Biochemist: The target is an exo-alpha-sialidase from Actinomycetota, possibly just one domain of it: MVPEPPVLSLPRLVAAASSGSTVVAVLALRPPLAVSHDAGLTWRESGRGLPAGRAVAIADDDPDTILYAARNRLYLSRDGGRFWQAVAVELPEIEAVALIG

The starting antibody Fv, with heavy (HC) and light (LC) chains each numbered sequentially, is: VH: EVQLQESGPSLVKPSQTLSLTCSVTGDSVTSGLWSWIRKFPGNKLEYMGYITSRGSTYYHPSLKSRISITRDTSKNQYYLQLNSVTTEDTATYYCASGIGDVWGAGTTVTVSS VL: DIVLTQSPATLSVTPGDSVSLSCRASQSVDMLLHWYQQKSHESPRLLIKYADSLESGIPSRFSGSGSGTDFTLSINSVETEDFGMYFCQQTFKDPPTFGGGTKLEIK

Folding the sequences together gives this model.
């Protein structure tokens, strides 16, 4: 059997970010995020309950700190994508984000 | 399976420091997020704070001046310290994984002279 | 702080009845609203995460709905093991907060 390319295990990939062996992918699906802690070998779902978004960033010096932008709101995780909370600011629709360490 | 168990004194005098231990089995305190939550008489729940996988902490603003959450990764335990307690701190204290995914059995602490 | 108001404070029902418990938030919490059950002499148990996602091992007679400010926990055909306290919790904005609870008791 010829295995499918690894990208096909991440349907509807919109964006991705990495820090060390942690990779976060934004999907055009629900739940909208997938996280790997082994450089893309295995993945778990993340962000159940969050809206679909287009951008994600991981802190360069802290792979547990992840910022996710969905429409007009930012969401923050401090534990590698297991728990998310809203940042208290509503903005115009967000196209990109970055974390400056 | 994750299991959590609180331990510590059941009676603390006003102005003293309340210290509790949460012993965790089935997962590492260096993985995920670990919380302290308390339930007052009358069924009011309060989220006190948490410690992250990297050891960063979050504290409820009303407790920030007197709360500390720490851990000992070699013992797989994390701790609550609440300074300068009053009778209003009488509650059942729970440790919990994540946002409240799994809770410990709870330990009732009475603050009384 | 975001205030969660649960109603009714007490529901008295006969086993087999279907019930709905309400949780209203003082401002939108999107879908970052969770439901817990606490029976007498037990620790809270997570039932529903993110408004409508039933946790593993929780009976399918439990369901959740809502978003924004108005949320409902529904129990289809209450069983005797379901009596106890039910709490909602938001994790949208720090500090996370809980509702005051609804007591489900036998009529």
């Amino acid at each position: 059997m010829v295995p499918e390319p690894p990208v096909l295990s991440l349907p509807r990939l919109v964006a991705a970010a990495s820090s060390g062996s942690t990779v976060v992918a934004v999907l055009a699906l629900r739940p909208p995020l997938a996280v790997s802690h082994d450089a893309g070998l295995t993945w778990r779902e993340s962000g159940r309950g969050l809206p679909a978004g287009r951008a994600v960033a991981i802190a360069d010096d802290d792979p547990d700190t992840i910022l996710y932008a969905a429409r007009n709101r930012l969401y923050l995780s401090r534990d590698g994508g297991r728990f998310w909370q809203a940042v208290a600011v509503e903005l115009p629709e967000i196209e990109a984000v970055a974390l400056i360490g | 399976e994750v299991q959590l168990q609180e331990s510590g004194p059941s009676l603390v005098k006003p102005s003293q420091t309340l210290s509790l231990t949460c012993s965790v089995t089935g997962d590492s305190v260096t993985s995920g997020l670990w919380s302290w939550i308390r339930k007052f008489p009358g069924n009011k729940l309060e989220y006190m704070g948490y410690i992250t996988s990297r050891g960063s902490t979050y504290y409820h603003p009303s407790l920030k001046s007197r709360i500390s959450i720490t851990r000992d990764t070699s013992k797989n335990q994390y701790y609550l310290q609440l300074n300068s307690v009053t009778t209003e701190d009488t509650a059942t204290y729970y440790c919990a994984s994540g946002i409240g995914d799994v809770w410990g059995a709870g330990t009732t602490v009475t603050v009384s002279s | 702080d975001i205030v969660l108001t649960q109603s009714p404070a007490t529901l008295s029902v006969t086993p087999g009845d279907s019930v709905s418990l309400s949780c209203r938030a003082s401002q939108s919490v999107d879908m970052l609203l969770h439901w817990y059950q606490q029976k007498s002499h037990e620790s809270p148990r997570l039932l529903i995460k993110y408004a409508d996602s039933l946790e593993s091992g929780i009976p399918s007679r439990f369901s959740g709905s809502g978003s924004g400010t108005d949320f409902t926990l529904s129990i289809n055909s209450v069983e005797t093991e379901d009596f106890g306290m039910y709490f909602c919790q938001q994790t949208f904005k720090d500090p996370p907060t809980f509702g005051g609870g609804t007591k489900l008791e036998i009529k």

Structural biologist: Every structure and outcome here is computed, so the rankings reflect predictions rather than measured binding.

Biochemist: What happens with HC p.Ile99Arg and LC p.Phe92Trp?

Structural biologist: The variant ranks worse than the start. HC Ile99 in CDR-H3 rests against target Phe83, while LC Phe92 in CDR-L3 contacts target Arg73 and Ala86. Added charge or bulk might disturb these contacts, but the variant cannot be placed reliably.

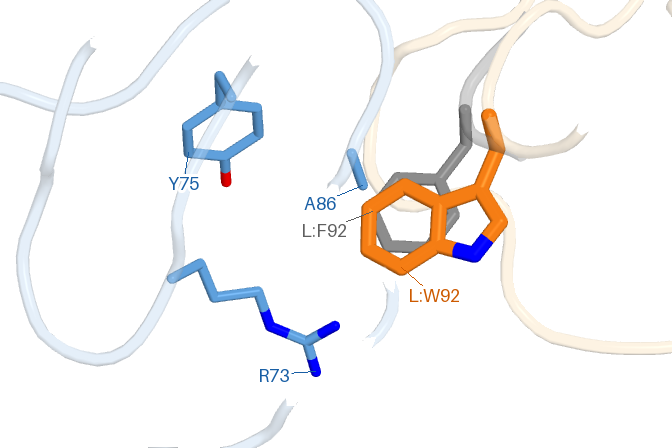
LC p.Phe92Trp beside target Arg73, Tyr75 and Ala86, with the old side chain gray, the new one orange and target residues blue. Here and below, any dashes link polar atoms that lie close in one sampled model; a bond that most other predictions lack is treated as absent in the text.

Biochemist: And HC p.Gly32Asn with LC p.Asp94Glu?

Structural biologist: It scores level with the start. HC 32 stays peripheral. LC 94 trades a hydrogen bond to target Gln85 for a salt bridge to Arg78, and HC Leu33 loses contact with target Phe83. Gains and losses may cancel.

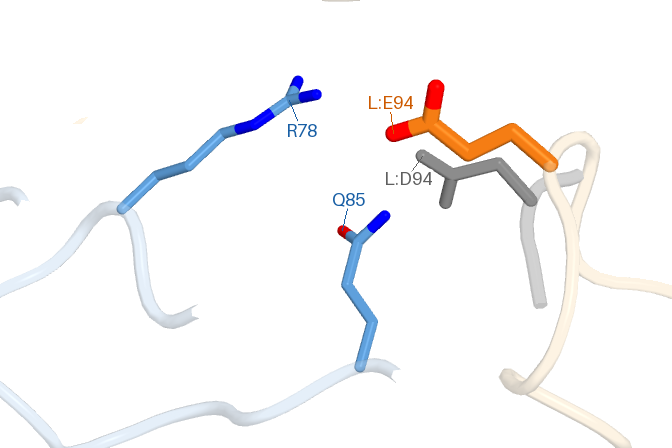
LC p.Asp94Glu with target Arg78 and Gln85.

Biochemist: What about LC p.Asp30Gln and LC p.Thr91Ser?

Structural biologist: They are expected to hurt. LC Asp30 in CDR-L1 hydrogen-bonds to target Tyr75, and LC Thr91 lies against target Phe83. Losing the charge or the methyl group could matter, though the new arrangement is uncertain.

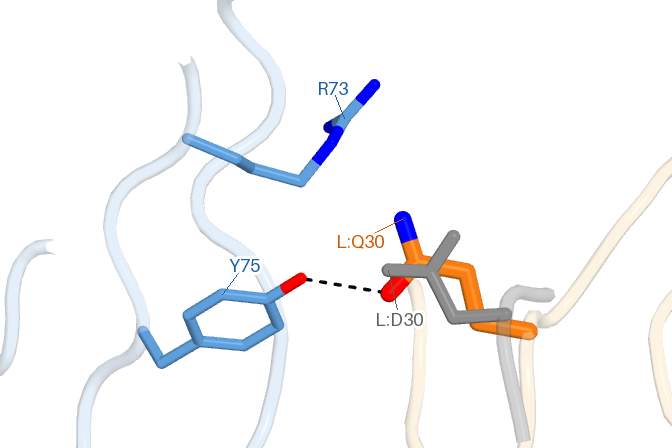
LC p.Asp30Gln with target Arg73 and Tyr75.

Biochemist: How do HC p.Thr52Glu and HC p.Ile99Val fare?

Structural biologist: This variant scores below the start, with no dependable binding geometry. HC Thr52 only grazes target Arg78. Glutamate may sit badly near target Asp62, or valine may cover target Phe83 less well than isoleucine.

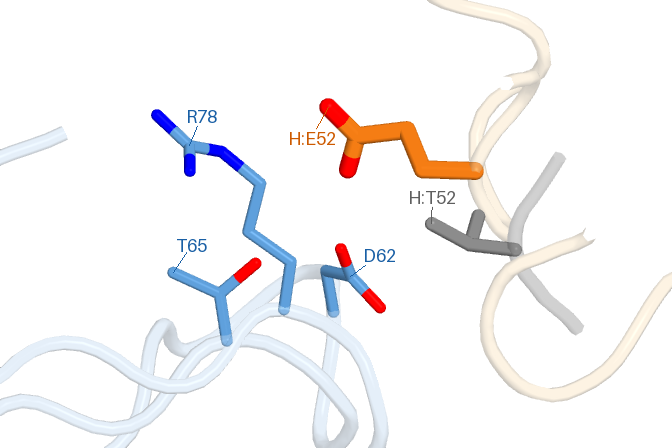
HC p.Thr52Glu with target Asp62, Thr65 and Arg78.

Biochemist: And LC p.Asp94Asn alone?

Structural biologist: The ranking holds steady. Asparagine keeps the hydrogen bond to target Gln85, so the charge seems dispensable here. HC Leu33 again leaves target Phe83, at no evident cost.

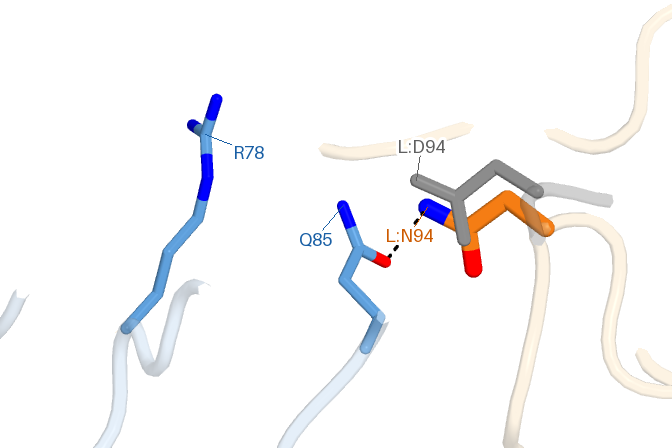
LC p.Asp94Asn with target Arg78 and Gln85.

Biochemist: What about HC p.Leu33Val with LC p.Phe92Met?

Structural biologist: The modelled interaction gets weaker. HC Leu33 in CDR-H1 contacts target Asp79 and Phe83, and LC Phe92 both touches target Ala86 and hydrogen-bonds to it through the backbone. A shorter side chain or a missing ring might loosen the fit, but the placement is too uncertain to tell.

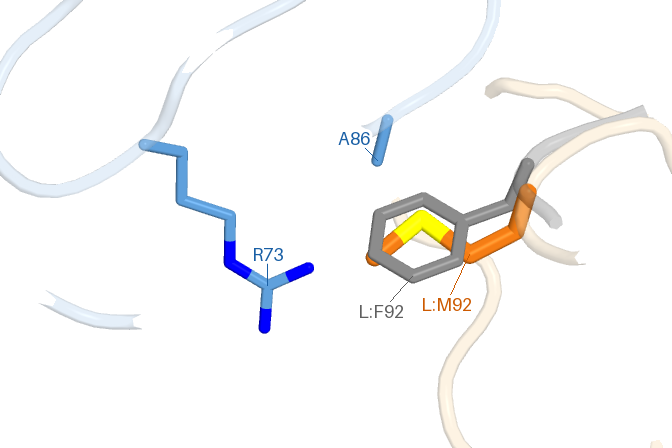
LC p.Phe92Met with target Arg73 and Ala86.

Biochemist: What does LC p.Ser53Gln do?

Structural biologist: It ranks worse, so the start remains the running best. LC Ser53 in CDR-L2 sits against target Arg48. The glutamine variant has no trustworthy placement, and the contacts don't reveal why.

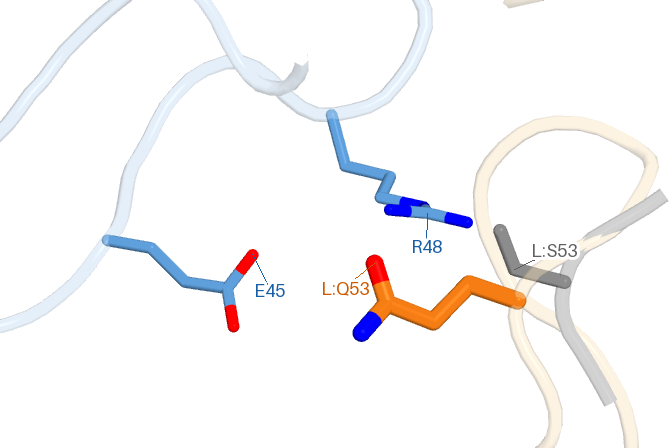
LC p.Ser53Gln with target Glu45 and Arg48.

Biochemist: And LC p.Tyr50Glu?

Structural biologist: It ranks better and becomes the running best. The CDR-L2 tyrosine leans on target Arg48 and Gly49. Glutamate instead nestles against Gly47 and Gly49 and hydrogen-bonds to the backbone of Arg48 and Gly49. Glycine leaves a loop's backbone exposed, which plausibly suits a carboxylate accepting bonds from amide groups.

Across the interface, HC Gly32 and HC Ser53 gain hydrogen bonds to target Asp64 and Asp62 respectively. HC Tyr50 settles against target Arg78, while HC Leu33 leaves target Phe83.

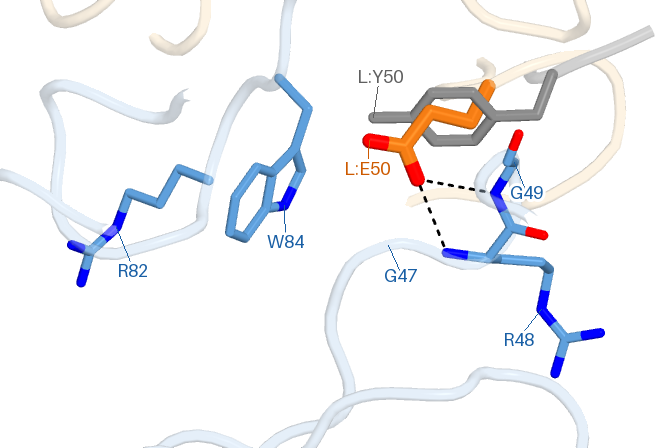
LC p.Tyr50Glu with target Gly47, Arg48, Gly49, Arg82 and Trp84.

Biochemist: What about HC p.Asp101Glu with LC p.Glu50Tyr?

Structural biologist: That scores below the running best. The restored tyrosine touches target Arg48 but lacks glutamate's backbone bonds, the likely cost, although LC Ser53 gains a hydrogen bond to that arginine. HC 101 also withdraws from target Phe83, and HC Leu33 from target Arg78.

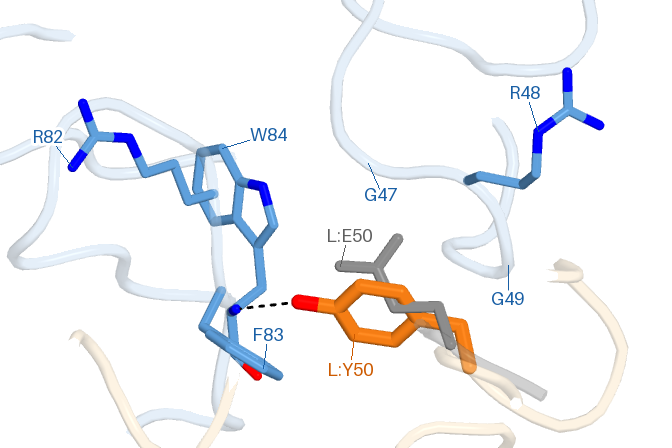
LC p.Glu50Tyr with target Gly47, Arg48, Gly49, Arg82, Phe83 and Trp84.

Biochemist: And LC p.Asp30Glu with LC p.Gln89Pro?

Structural biologist: The modelled interaction gets stronger, and both are carried forward. LC Asp30 already has a salt bridge to target Arg73 and a hydrogen bond to Tyr75, both strand residues. Glutamate keeps these and, being longer, also lies against the tyrosine. LC 89 gives up a glancing contact with target Phe83, which LC Thr91 also leaves. The extra packing may explain the gain, but proline could contribute.

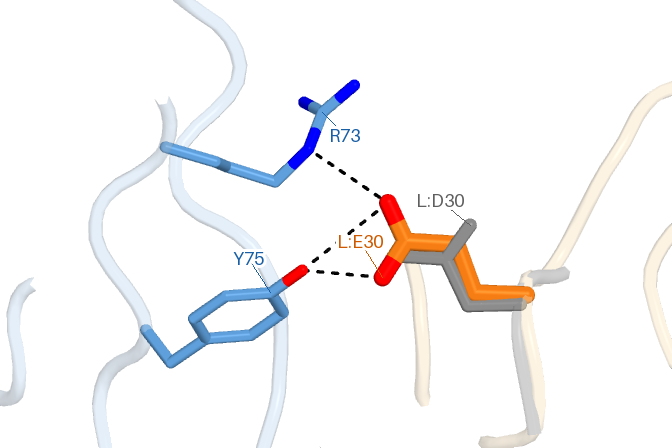
LC p.Asp30Glu with target Arg73 and Tyr75.

Biochemist: How do HC p.Leu33Glu and LC p.Glu30Asp fare?

Structural biologist: They rank far worse, with no reliable model of the complex. HC Leu33 now rests on target Arg78, and an acid there would approach target Asp79. Since earlier designs accommodate LC Asp30, I suspect the heavy-chain mutation more, though neither is isolated.

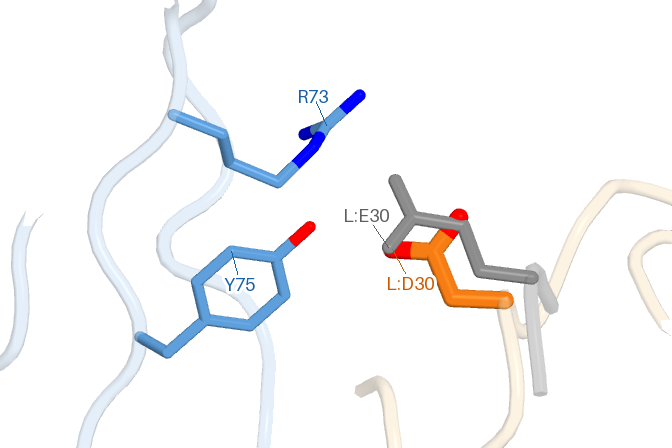
LC p.Glu30Asp with target Arg73 and Tyr75, the variant overlaid on the earlier design's pose.

Biochemist: What about HC p.Leu33Asp with HC p.Arg54Ser?

Structural biologist: The variant scores far below the running best and cannot be positioned confidently. An acid again replaces the leucine against target Arg78. Serine also cannot replace the salt bridge from HC Arg54 in CDR-H2 to target Asp61. Both mutations make the binder more negative near target aspartates, which is probably unfavorable.

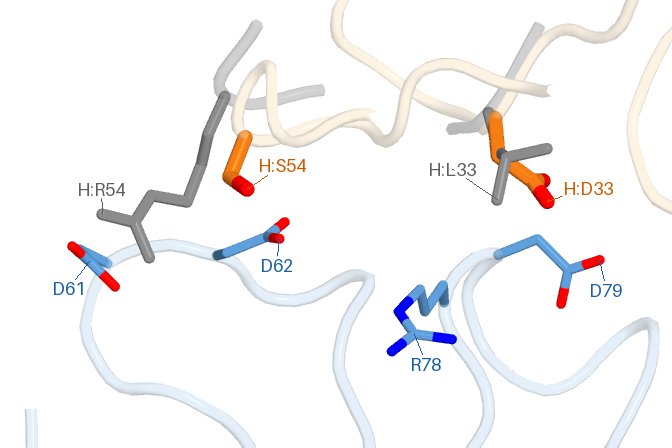
HC p.Arg54Ser and HC p.Leu33Asp with target Asp61, Asp62, Arg78 and Asp79, the variant overlaid on the earlier design's pose.

Biochemist: And HC p.Gly100Asn with LC p.Glu30Ser?

Structural biologist: The modelled interaction gets much weaker, and its geometry is unclear. Serine lacks the charge and reach that LC Glu30 uses at target Arg73 and Tyr75. HC Gly100 just brushes target Phe83, but a side chain there might strain CDR-H3.

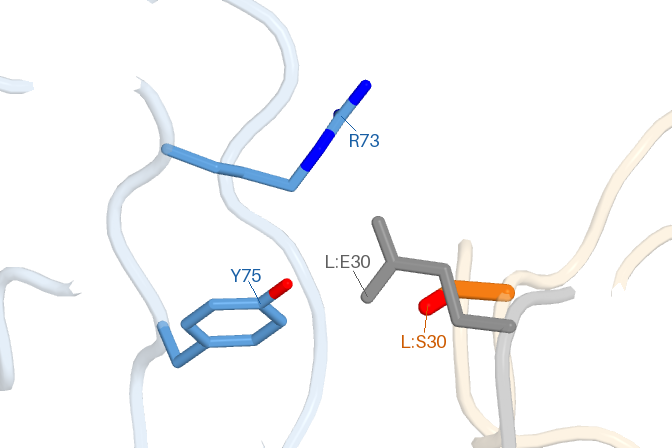
LC p.Glu30Ser with target Arg73 and Tyr75.

Biochemist: What happens with HC p.Gly98Ser and HC p.Ile99Tyr?

Structural biologist: This pair scores above the running best and takes its place. HC Gly98 hardly reaches target Asp79, whereas serine hydrogen-bonds to it and contacts Phe83. Tyrosine keeps isoleucine's contact with target Phe83 and extends to Gln85, adding packing and a hydrogen bond.

HC Tyr50 loses its packing against target Arg78, but HC Asp101 no longer sits close to the like-charged target Asp79. CDR-H3 seems to fit this loop more fully, though the credit can't be divided.

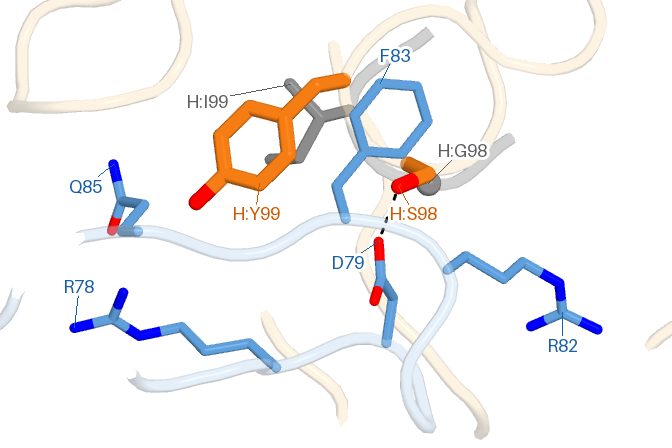
HC p.Ile99Tyr and HC p.Gly98Ser with target Arg78, Asp79, Arg82, Phe83 and Gln85.

Biochemist: And HC p.Asp101Glu with LC p.Ser53Gln?

Structural biologist: The ranking is essentially unchanged. HC 101 goes from skimming target Arg82 and Phe83 to a salt bridge with Arg82, while LC Gln53 touches target Arg48 as serine does. A salt bridge pays a price for shedding water, so it may bring little net gain.

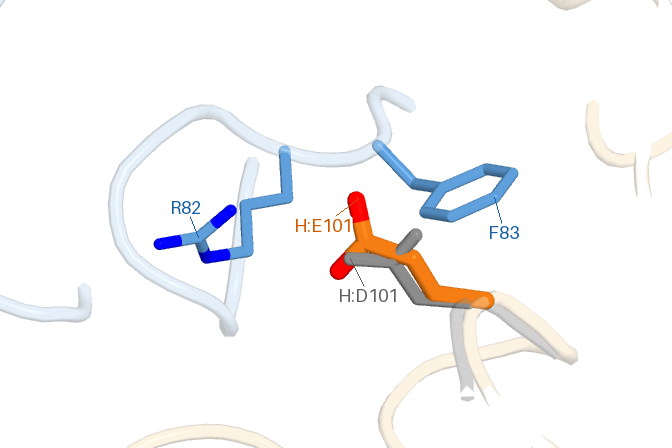
HC p.Asp101Glu with target Arg82 and Phe83.

Biochemist: What about HC p.Ser31Lys with LC p.Ser53Gln?

Structural biologist: They are expected to make little difference. HC 31 stays on the fringe of target Asp64, and LC 53 keeps its contact with target Arg48. The glutamine's earlier penalty apparently depends on the surrounding design.

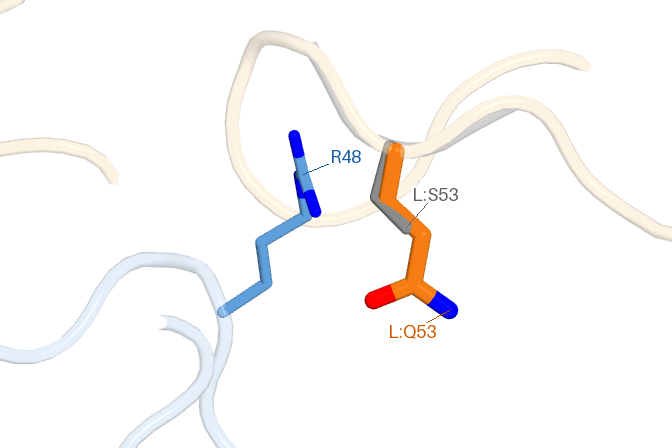
LC p.Ser53Gln with target Arg48.

Biochemist: And HC p.Asp101Glu with LC p.Asp94Asn?

Structural biologist: It ties with the running best, which stays. The salt bridge to target Arg82 reappears, and LC Asn94 keeps the bond to target Gln85. LC Thr91 switches its hydrogen bond from target Trp84 to Gln85, LC Leu32 leaves that tryptophan, and HC Tyr50 regains target Arg78. These look like even trades.

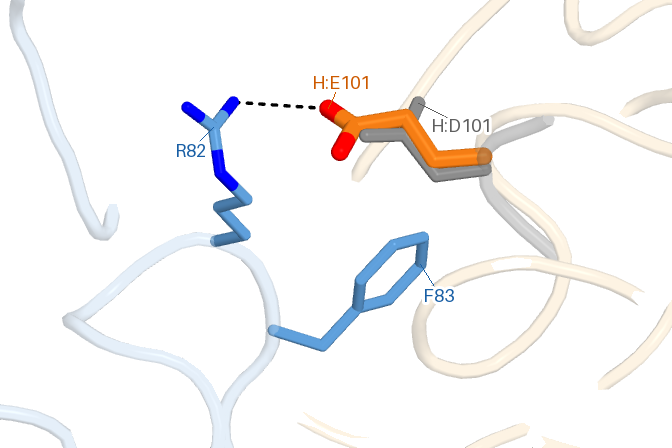
HC p.Asp101Glu with target Arg82 and Phe83.

Biochemist: How do HC p.Tyr99Phe and LC p.Leu32Asp fare?

Structural biologist: They rank far worse, without a credible placement. Phenylalanine lacks the hydroxyl available for bonding to target Gln85. LC Leu32 nestles among target Leu50, Tyr75, Trp84 and Gln85, so aspartate would put charge into a largely hydrophobic patch. That seems the larger problem, but the two aren't separated.

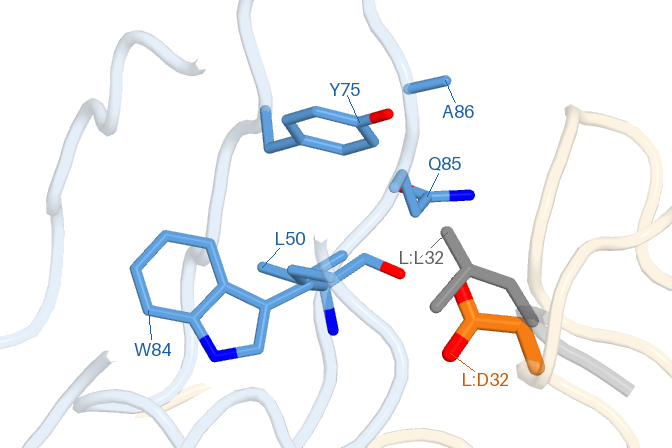
LC p.Leu32Asp with target Leu50, Tyr75, Trp84, Gln85 and Ala86.

Biochemist: Which design is best overall?

Structural biologist: The one carrying HC p.Gly98Ser, HC p.Ile99Tyr, LC p.Asp30Glu, LC p.Tyr50Glu and LC p.Gln89Pro. It ranks far better than the start, and its interface is predicted with confidence: VH: EVQLQESGPSLVKPSQTLSLTCSVTGDSVTSGLWSWIRKFPGNKLEYMGYITSRGSTYYHPSLKSRISITRDTSKNQYYLQLNSVTTEDTATYYCASSYGDVWGAGTTVTVSS VL: DIVLTQSPATLSVTPGDSVSLSCRASQSVEMLLHWYQQKSHESPRLLIKEADSLESGIPSRFSGSGSGTDFTLSINSVETEDFGMYFCPQTFKDPPTFGGGTKLEIK

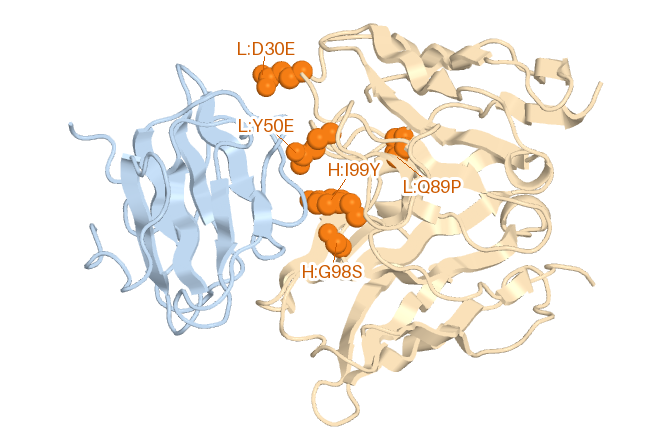
The final complex, with the target pale blue, the binder pale orange and side chains that differ from the start as orange spheres.

Biochemist: So what does this target want from a binder?

Structural biologist: The predictions favor acids at two sites: LC Glu50 for the exposed backbone of target Arg48 and Gly49, the one gain traced to a single mutation, and LC Glu30 for target Arg73 and Tyr75. In CDR-H3, they favor a small hydrogen-bond donor at HC 98 for target Asp79, together with tyrosine at HC 99 spanning target Phe83 and Gln85.

They also support keeping hydrophobic LC Leu32 by target Leu50 and Trp84, HC Leu33 by target Arg78 and LC Phe92 by target Ala86, with positive HC Arg54 facing target Asp61 and Asp62. LC 94 tolerates several polar residues, and extra salt bridges to target Arg78 or Arg82 bring no evident gain.

The changes to avoid appear to be acids at HC 33 or LC 32 and loss of charge at LC 30 or HC 54, though each of those warnings rests on paired mutations.